Antibody Fv variants against a UPF0033 domain-containing protein

How do you cover a hydrophobic patch while satisfying the charges on either side of it? That is the problem on this UPF0033 domain-containing protein from Alphaproteobacteria, where exposed cysteine, proline, methionine and leucine side chains lie near lysines on one helix and an aspartate on another.

Target sequence: MTGNNITISLLGLKCPMPVLKANKKVKSYKSGDIINFLVDDESAPKDFEIFCETKGYKILKIQKEKFITISIKI

Starting Fv: VH: QVQLQESGPGLVKPSETLSLTCTVSGFSISSYDLHWVRQAPGKGLEWLGVIGNEGEAFYNTPFTSRLTISVDTSKNQFSLKLSSVTAADTAVYYCARQTATYFDHWGQGTLVTVSS VL: EIVLTQSPDFQSVTPKEKVTITCRASQSSYHPLHWYQQKPDQSPKLLIKHTSTLASGIPSRFSGSGSGTDFTLTINSLEAEDAATYYCQQSSNGKITFGQGTKLEIK

Structure prediction before any mutation:
Amino acid sequence: MTGNNITISLLGLKCPMPVLKANKKVKSYKSGDIINFLVDDESAPKDFEIFCETKGYKILKIQKEKFITISIKI
Amino acid sequence: QVQLQESGPGLVKPSETLSLTCTVSGFSISSYDLHWVRQAPGKGLEWLGVIGNEGEAFYNTPFTSRLTISVDTSKNQFSLKLSSVTAADTAVYYCARQTATYFDHWGQGTLVTVSS
Amino acid sequence: EIVLTQSPDFQSVTPKEKVTITCRASQSSYHPLHWYQQKPDQSPKLLIKHTSTLASGIPSRFSGSGSGTDFTLTINSLEAEDAATYYCQQSSNGKITFGQGTKLEIK
């Protein structure tokens, strides 16, 4: 069974807030879940790469359209 | 005019709780991420934590067990409580407003001395 | 995490000289770096934002540059009022980090 696939908005937030909030939100979910973070801070993708590397999460996709979607698997 | 002003007792005994309030004017507290930063005498700046514009607080790693930051939007105030203080917590305490990734406005600072 | 190391810690300077202060990040920086000026008994004041953009009201003798791990603050013709401690700052990966400070005094 695949895990949850959840979208969480972090729009309007600037560093350090996107990673701080993402790290707290992740604690409500389980290994295997997919979380799609919406950000508009152009520095956030790089911060999330480091965050995920540190925590052992996998970045599945970073998609830039009107805003940036960072999809991770925890 | 944008202003931040720290207030609270200037002397705190060891093992007790340091409590400070930052009163802001010229902007709504719910529109900005607001920070506490301290500076021990003769030392550099140390980031303590942040309260986000939605009222959730986050703390620098060394302070996670002792620090609480809270907000009272009706009074346009946010506050800091640091428990179990020692002489190492003697510092000037600043509140600061974040714009983008920098601090565009700082309070004047208040010295808190931890001494018997 | 990221440590910002400034150089020098202290410098005694003569008016009208060019002064250079460096800030080095322990890891490659993907965030802009900011500079603050703190005069004795005052709170910090924003000096340079986004590595090279002067804050409002800051004289043009101040400039900033850098990228990656190496950043520089330059005062092209020092004035007596520039005697202060200077701090670099970066926001990265859920943290706010300051350099240890560089104190400039007038000879």
């Amino acid at each position: 069974m695949t895990g949850n696939n959840i979208t969480i908005s972090l729009l309007g937030l600037k560093c350090p807030m996107p990673v701080l909030k993402a790290n707290k939100k992740v604690k409500s979910y389980k290994s295997g879940d997919i979380i799609n973070f919406l950000v508009d801070d152009e520095s956030a993708p790089k911060d999330f790469e480091i965050f995920c590397e540190t925590k052992g999460y996998k970045i599945l996709k970073i998609q830039k359209e009107k805003f940036i979607t960072i999809s991770i698997k925890i | 005019q944008v202003q931040l002003q720290e207030s609270g007792p200037g002397l705190v005994k060891p093992s007790e709780t340091l409590s400070l309030t930052c009163t802001v004017s010229g902007f709504s507290i719910s529109s900005y991420d607001l920070h506490w930063v301290r500076q021990a005498p003769g030392k550099g700046l140390e980031w303590l934590g942040v309260i986000g514009n939605e009222g959730e607080a986050f703390y620098n790693t060394p302070f996670t067990s002792r620090l609480t930051i809270s907000v009272d939007t009706s009074k346009n105030q946010f506050s800091l409580k640091l428990s179990s203080v020692t002489a190492a917590d003697t510092a000037v305490y600043y509140c600061a407003r974040q714009t983008a990734t920098y601090f565009d406005h700082w309070g004047q600072g208040t010295l808190v001395t931890v001494s018997s | 995490e990221i440590v910002l190391t400034q150089s020098p810690d202290f410098q005694s300077v003569t008016p009208k000289e060019k002064v250079t202060i460096t800030c080095r990040a322990s890891q490659s920086s993907y965030h802009p770096l900011h500079w603050y000026q703190q005069k004795p008994d005052q709170s910090p004041k924003l000096l340079i934002k986004h590595t090279s953009t002067l804050a409002s009201g800051i004289p043009s003798r101040f400039s900033g540059s850098g990228s990656g791990t190496d950043f520089t603050l330059t005062i092209n013709s020092l004035e007596a009022e520039d005697a202060a401690t200077y701090y670099c700052q970066q926001s990265s990966n859920g943290k706010i980090t300051f350099g240890q400070g560089t104190k400039l005094e007038i000879k």

The structures here are predicted, and each change in binding is judged by computation, with no lab measurement. H: and L: mark the binder's heavy and light chains, target residues have no prefix, and numbering is sequential along each chain.

In the starting model, H:F58 and H:V50 cover M17, while H:E54 and H:E56 pair with K21 and K24. H:Q98 and L:S91 hydrogen bond to the C15 backbone, and the light chain also meets P16, D47 and I50. Each trial is compared with the parent, meaning the best design up to that point.

Trial 1 is L:S92K, at a CDR-L3 serine that only grazes C15 and D47. It scores far below the parent, and the complex cannot be modelled with confidence. Lysine might seem a natural partner for D47, but it could crowd the residues already bonded to that aspartate.

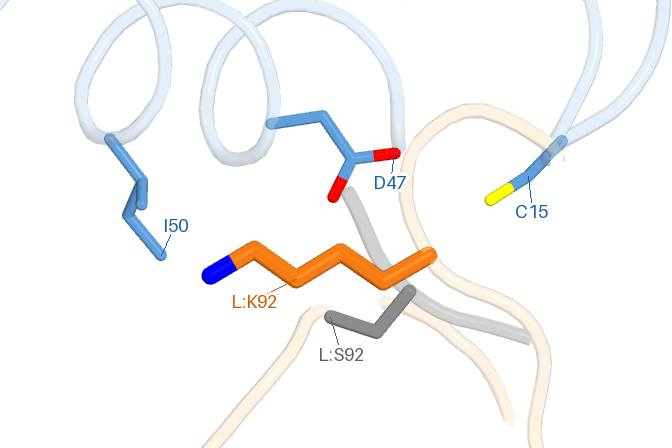
L:S92K overlaid on the parent's pose, with the old side chain in gray, the new one in orange, and target residues C15, D47 and I50 in blue. The close-ups each come from a single predicted structure, whose polar contacts are dashed; a bond that most other predictions lack is treated as absent in the text.

Trial 2 combines H:A100E and L:S91V. The CDR-H3 alanine lightly touches K14 and C15, while the CDR-L3 serine lies against C15 and bonds to its backbone. The pair is computed to be very unfavorable, and no reliable pose emerges. A branched valine may be too wide beside C15, though the added charge could also be responsible.

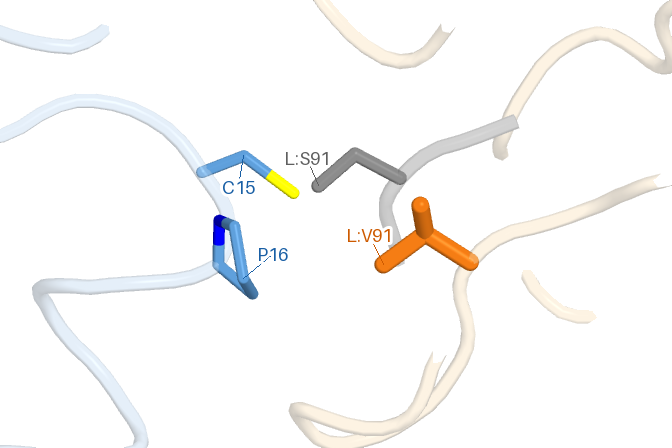
L:S91V beside target residues C15 and P16.

Trial 3 changes the same serine on C15 alone, with L:S91T. This variant is expected to be a much weaker binder, and its placement is uncertain. Threonine keeps the hydroxyl and adds just a methyl group, which suggests that space is tight here.

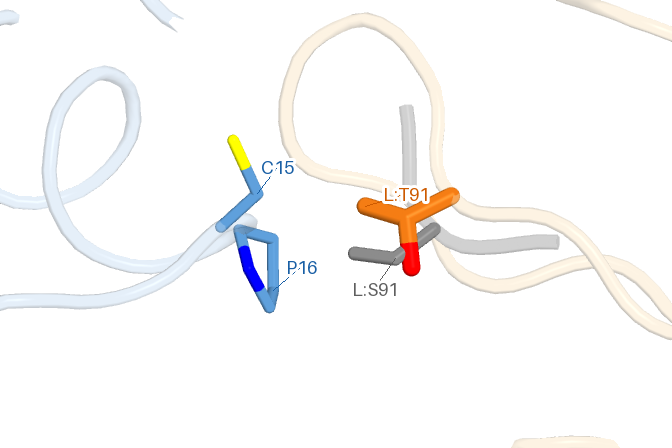
L:S91T with target residues C15 and P16.

Trial 4 makes L:Y30E and L:G94M. The CDR-L1 tyrosine rests on K46, D47 and I50 and hydrogen bonds to D47. The CDR-L3 glycine skims C15, P16, V19 and L20. The result scores far below the parent, with no trustworthy structure. Glutamate could repel D47, or methionine might not fit where there was no side chain.

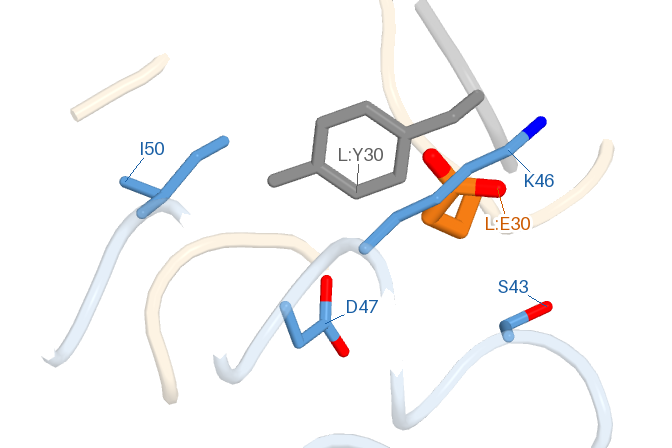
L:Y30E laid onto the parent's pose, near target residues S43, K46, D47 and I50.

Trial 5 pairs L:Y30V with L:N93W. Besides the tyrosine on K46, D47 and I50, this replaces a CDR-L3 asparagine that touches I50 and bonds to D47 through its own backbone. The combination is computed to be strongly unfavorable. There is no dependable pose to inspect, but the bulky indole may displace that backbone, and losing the tyrosine may contribute.

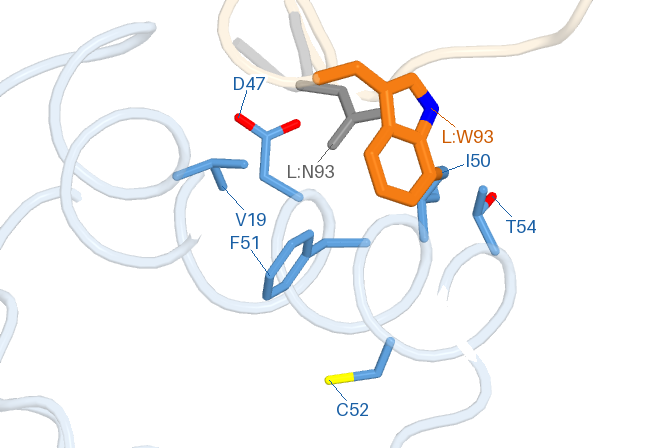
L:N93W among target residues V19, D47, I50, F51, C52 and T54.

Trial 6 introduces H:G52K in CDR-H2 and H:A100W in CDR-H3. The glycine just reaches M17, and the alanine brushes K14 and C15. A much weaker binder is expected, and the prediction settles on no clear arrangement. Both edits add considerable bulk, so one or both positions may have less room than their sparse contacts imply.

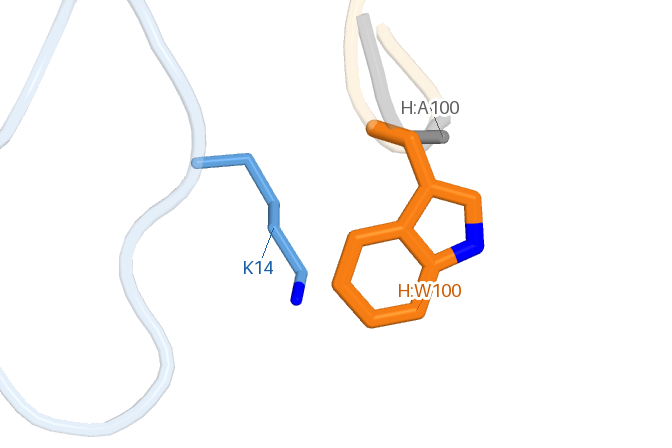
H:A100W superimposed on the parent's pose beside target residue K14.

Trial 7 is L:K95I, at a CDR-L3 lysine in marginal contact with P16. It scores far below the parent and cannot be placed reliably. So faint a contact does not explain the loss, although a branched residue might alter the shape of the loop.

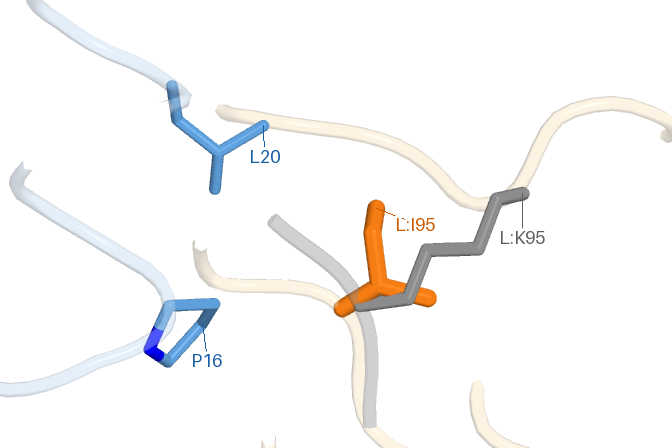
L:K95I on the parent's pose, with target residues P16 and L20.

Trial 8 brings together H:E56M and L:N93L. The CDR-H2 glutamate lies along K24 and forms a salt bridge with it, while the asparagine has its I50 contact and backbone bond to D47. The pair is computed to be unfavorable. Methionine still touches K24 and leucine sits against D47 and I50, but the salt bridge and hydrogen bond are gone. Nonpolar contact seems a poor substitute at one or both sites.

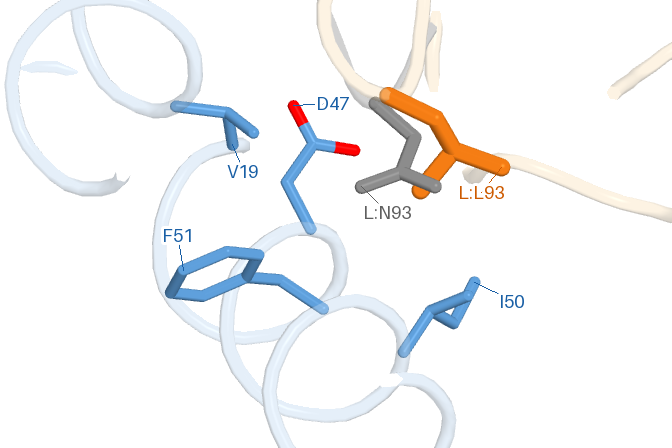
L:N93L with target residues V19, D47, I50 and F51.

Trial 9 tries H:F58P and L:N93R. The CDR-H2 phenylalanine spans M17, L20, K21 and K24, and the asparagine meets D47 and I50. This design is expected to bind far more weakly, and no convincing complex is predicted. Proline removes a broad ring and constrains the backbone, which could account for the loss, but arginine may also disturb CDR-L3.

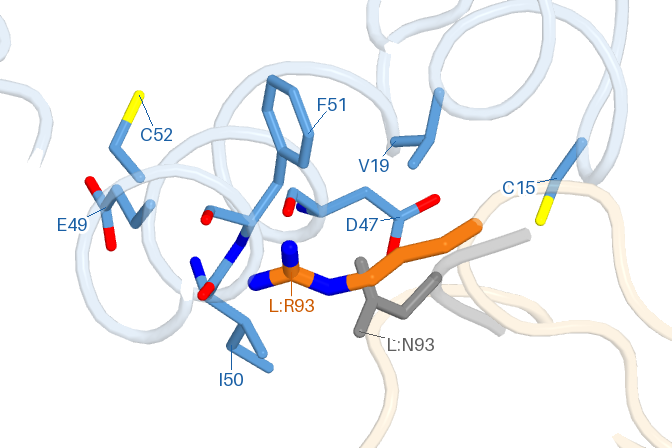
L:N93R overlaid on the parent's pose, amid target residues C15, V19, D47, E49, I50, F51 and C52.

Trial 10 consists of H:F58D and L:S92Y, replacing the ring across M17, L20, K21 and K24 and the serine at the edge of C15 and D47. It scores far below the parent, leaving the binding geometry unresolved. Aspartate would probably cover M17 and L20 poorly, even with lysines nearby, but this trial cannot separate the two edits.

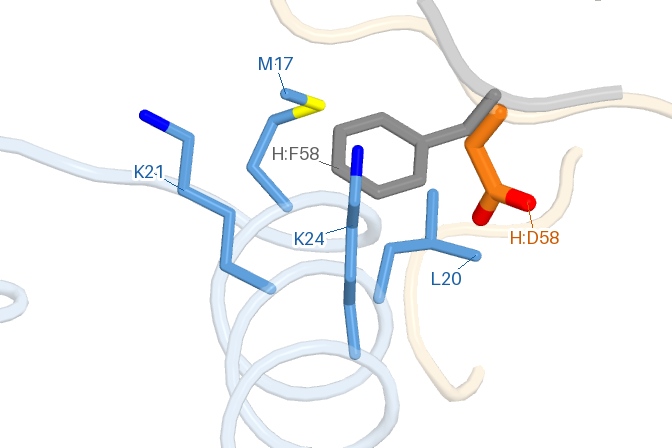
H:F58D laid onto the parent's pose, facing target residues M17, L20, K21 and K24.

Trial 11 applies H:E54M and H:F58V, both in CDR-H2. The glutamate forms a salt bridge with K21, on the helix that the phenylalanine covers. Together they are computed to be very unfavorable, with no well-defined pose. Giving up a charge pair and an aromatic surface at once plausibly loosens the hold on this helix.

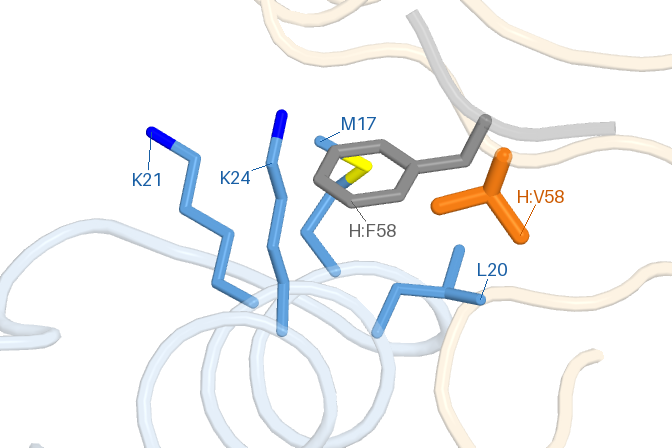
H:F58V on the parent's pose, with target residues M17, L20, K21 and K24.

Trial 12 is L:S91A, again at the serine that touches C15 and bonds to its backbone. It scores above the parent and is carried forward. Alanine stays against C15 without the hydrogen bond, and elsewhere L:Y30 loses its contact with K46. Taken with the threonine and valine variants, this suggests that small size matters more here than a hydroxyl.

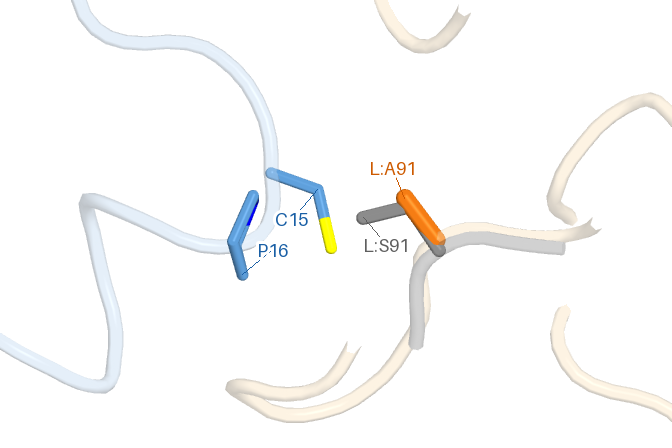
L:S91A next to target residues C15 and P16.

Trial 13 adds H:T99V and L:H31A to the new parent. The CDR-H3 threonine has no consistent target contact, whereas the CDR-L1 histidine touches C15, S43 and D47 and hydrogen bonds to D47. The variant is expected to be a much weaker binder and yields no reliable complex. Losing the histidine is the more obvious explanation, though the threonine could be supporting its own loop.

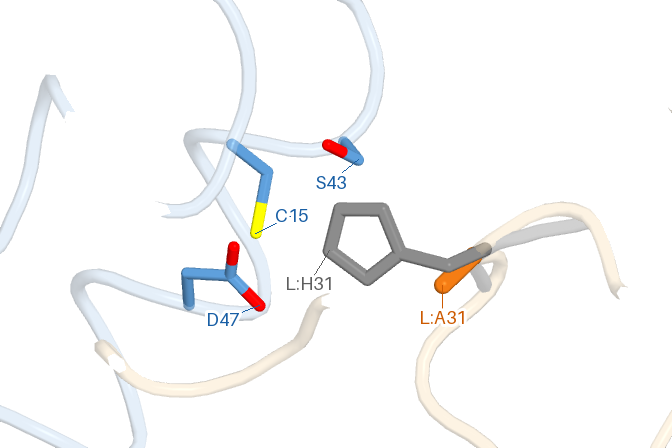
L:H31A with target residues C15, S43 and D47.

Trial 14 makes the single edit H:F58W, at the ring lying over M17, L20, K21 and K24. It is computed to be strongly unfavorable. Tryptophan keeps M17, L20 and K21 but no longer contacts K24. The larger ring probably sits differently on the helix, so being aromatic appears insufficient.

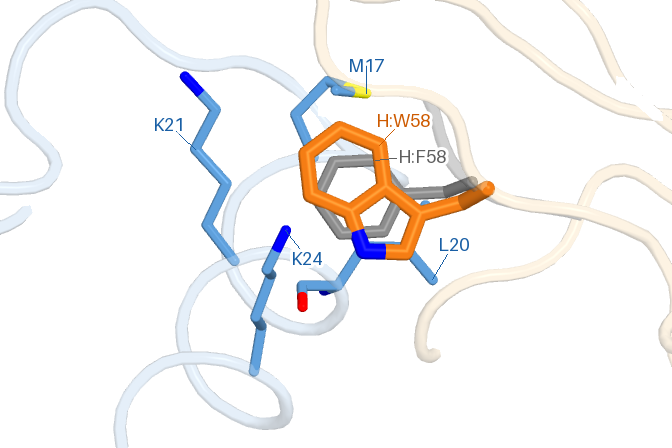
H:F58W against target residues M17, L20, K21 and K24.

Trial 15 combines H:E56D and H:A100D. The glutamate is paired with K24, and the alanine grazes K14 and C15. The design scores above the parent, so both edits are kept. H:D56 now touches K21 and forms its salt bridge there, while H:D100 remains only loosely in contact with K14 and C15. H:T101 gains a contact with C15, L:Y30 loses a backbone hydrogen bond to S43, and L:H31 stops packing against D47. The new lysine pairing or the extra negative charge near K14 may help, but neither edit is tested alone.

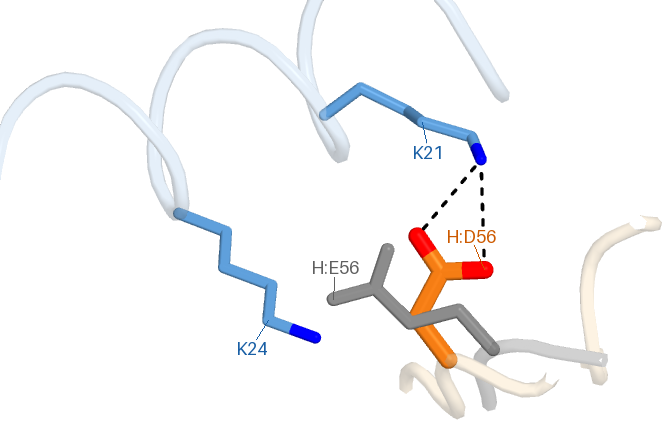
H:E56D with target residues K21 and K24.

Trial 16 makes L:Y30Q and L:S92Y. In this parent the tyrosine rests on S43 and K46, and the serine hardly reaches C15 and D47. The pair is computed to be favorable and is retained. L:Q30 only brushes E42 and S43, but L:Y92 lies against I50, and L:H31 gains packing with K46 and D47. Better coverage of this helix is a likely reason, with the credit belonging to the pair. Since L:Y92 is tolerated here, H:F58D looks the likelier culprit in trial 10, although the backgrounds differ.

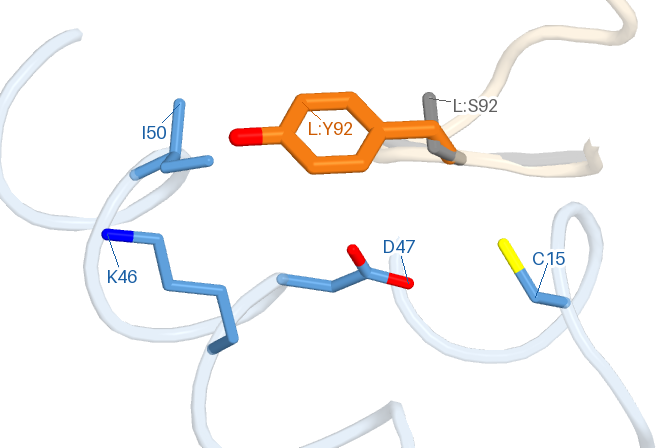
L:S92Y near target residues C15, K46, D47 and I50.

The best design overall is that of trial 16, carrying H:E56D, H:A100D, L:Y30Q, L:S91A and L:S92Y. It scores far above the starting Fv, and its interface is predicted with confidence.

Final Fv: VH: QVQLQESGPGLVKPSETLSLTCTVSGFSISSYDLHWVRQAPGKGLEWLGVIGNEGDAFYNTPFTSRLTISVDTSKNQFSLKLSSVTAADTAVYYCARQTDTYFDHWGQGTLVTVSS VL: EIVLTQSPDFQSVTPKEKVTITCRASQSSQHPLHWYQQKPDQSPKLLIKHTSTLASGIPSRFSGSGSGTDFTLTINSLEAEDAATYYCQQAYNGKITFGQGTKLEIK

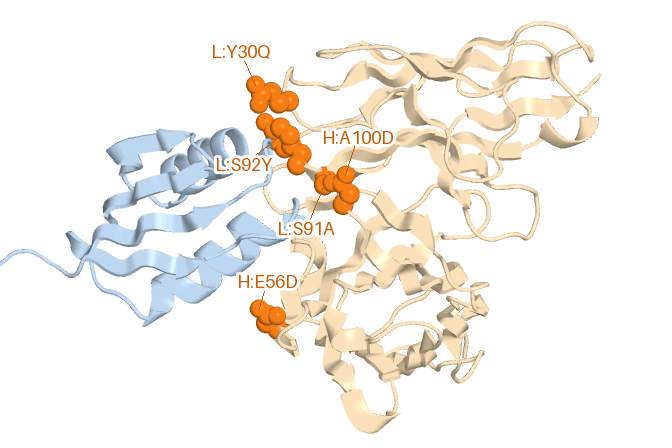
The whole final complex, with the target in pale blue, the binder in pale orange, and side chains that differ from the start as orange spheres.

Against this target, the predictions favor closely fitted hydrophobic contacts bordered by polar partners. On the heavy chain, that means phenylalanine at H:58 across M17, L20, K21 and K24, with H:V50 and H:D33 also against M17. Acidic side chains at H:54 and H:56 suit the lysines, and in the final model both join H:N53 around K21.

Near C15 and P16, the favored arrangement is a small alanine at L:91, a hydrogen bond from H:Q98 to the target backbone, and packing from H:T101 and L:I96. D47 takes hydrogen bonds from L:H31 and the backbone of L:N93. I50 is covered by L:N93 and a tyrosine at L:92, which is favored together with glutamine at L:30.

The clearest things to avoid, because each scores far lower as a single edit, are tryptophan at H:58, threonine at L:91, lysine at L:92 and isoleucine at L:95. The paired edits argue, less directly, against removing the H:F58 ring, L:H31 or the CDR-H2 acids, and against putting large side chains at H:52, H:100, L:93 or L:94.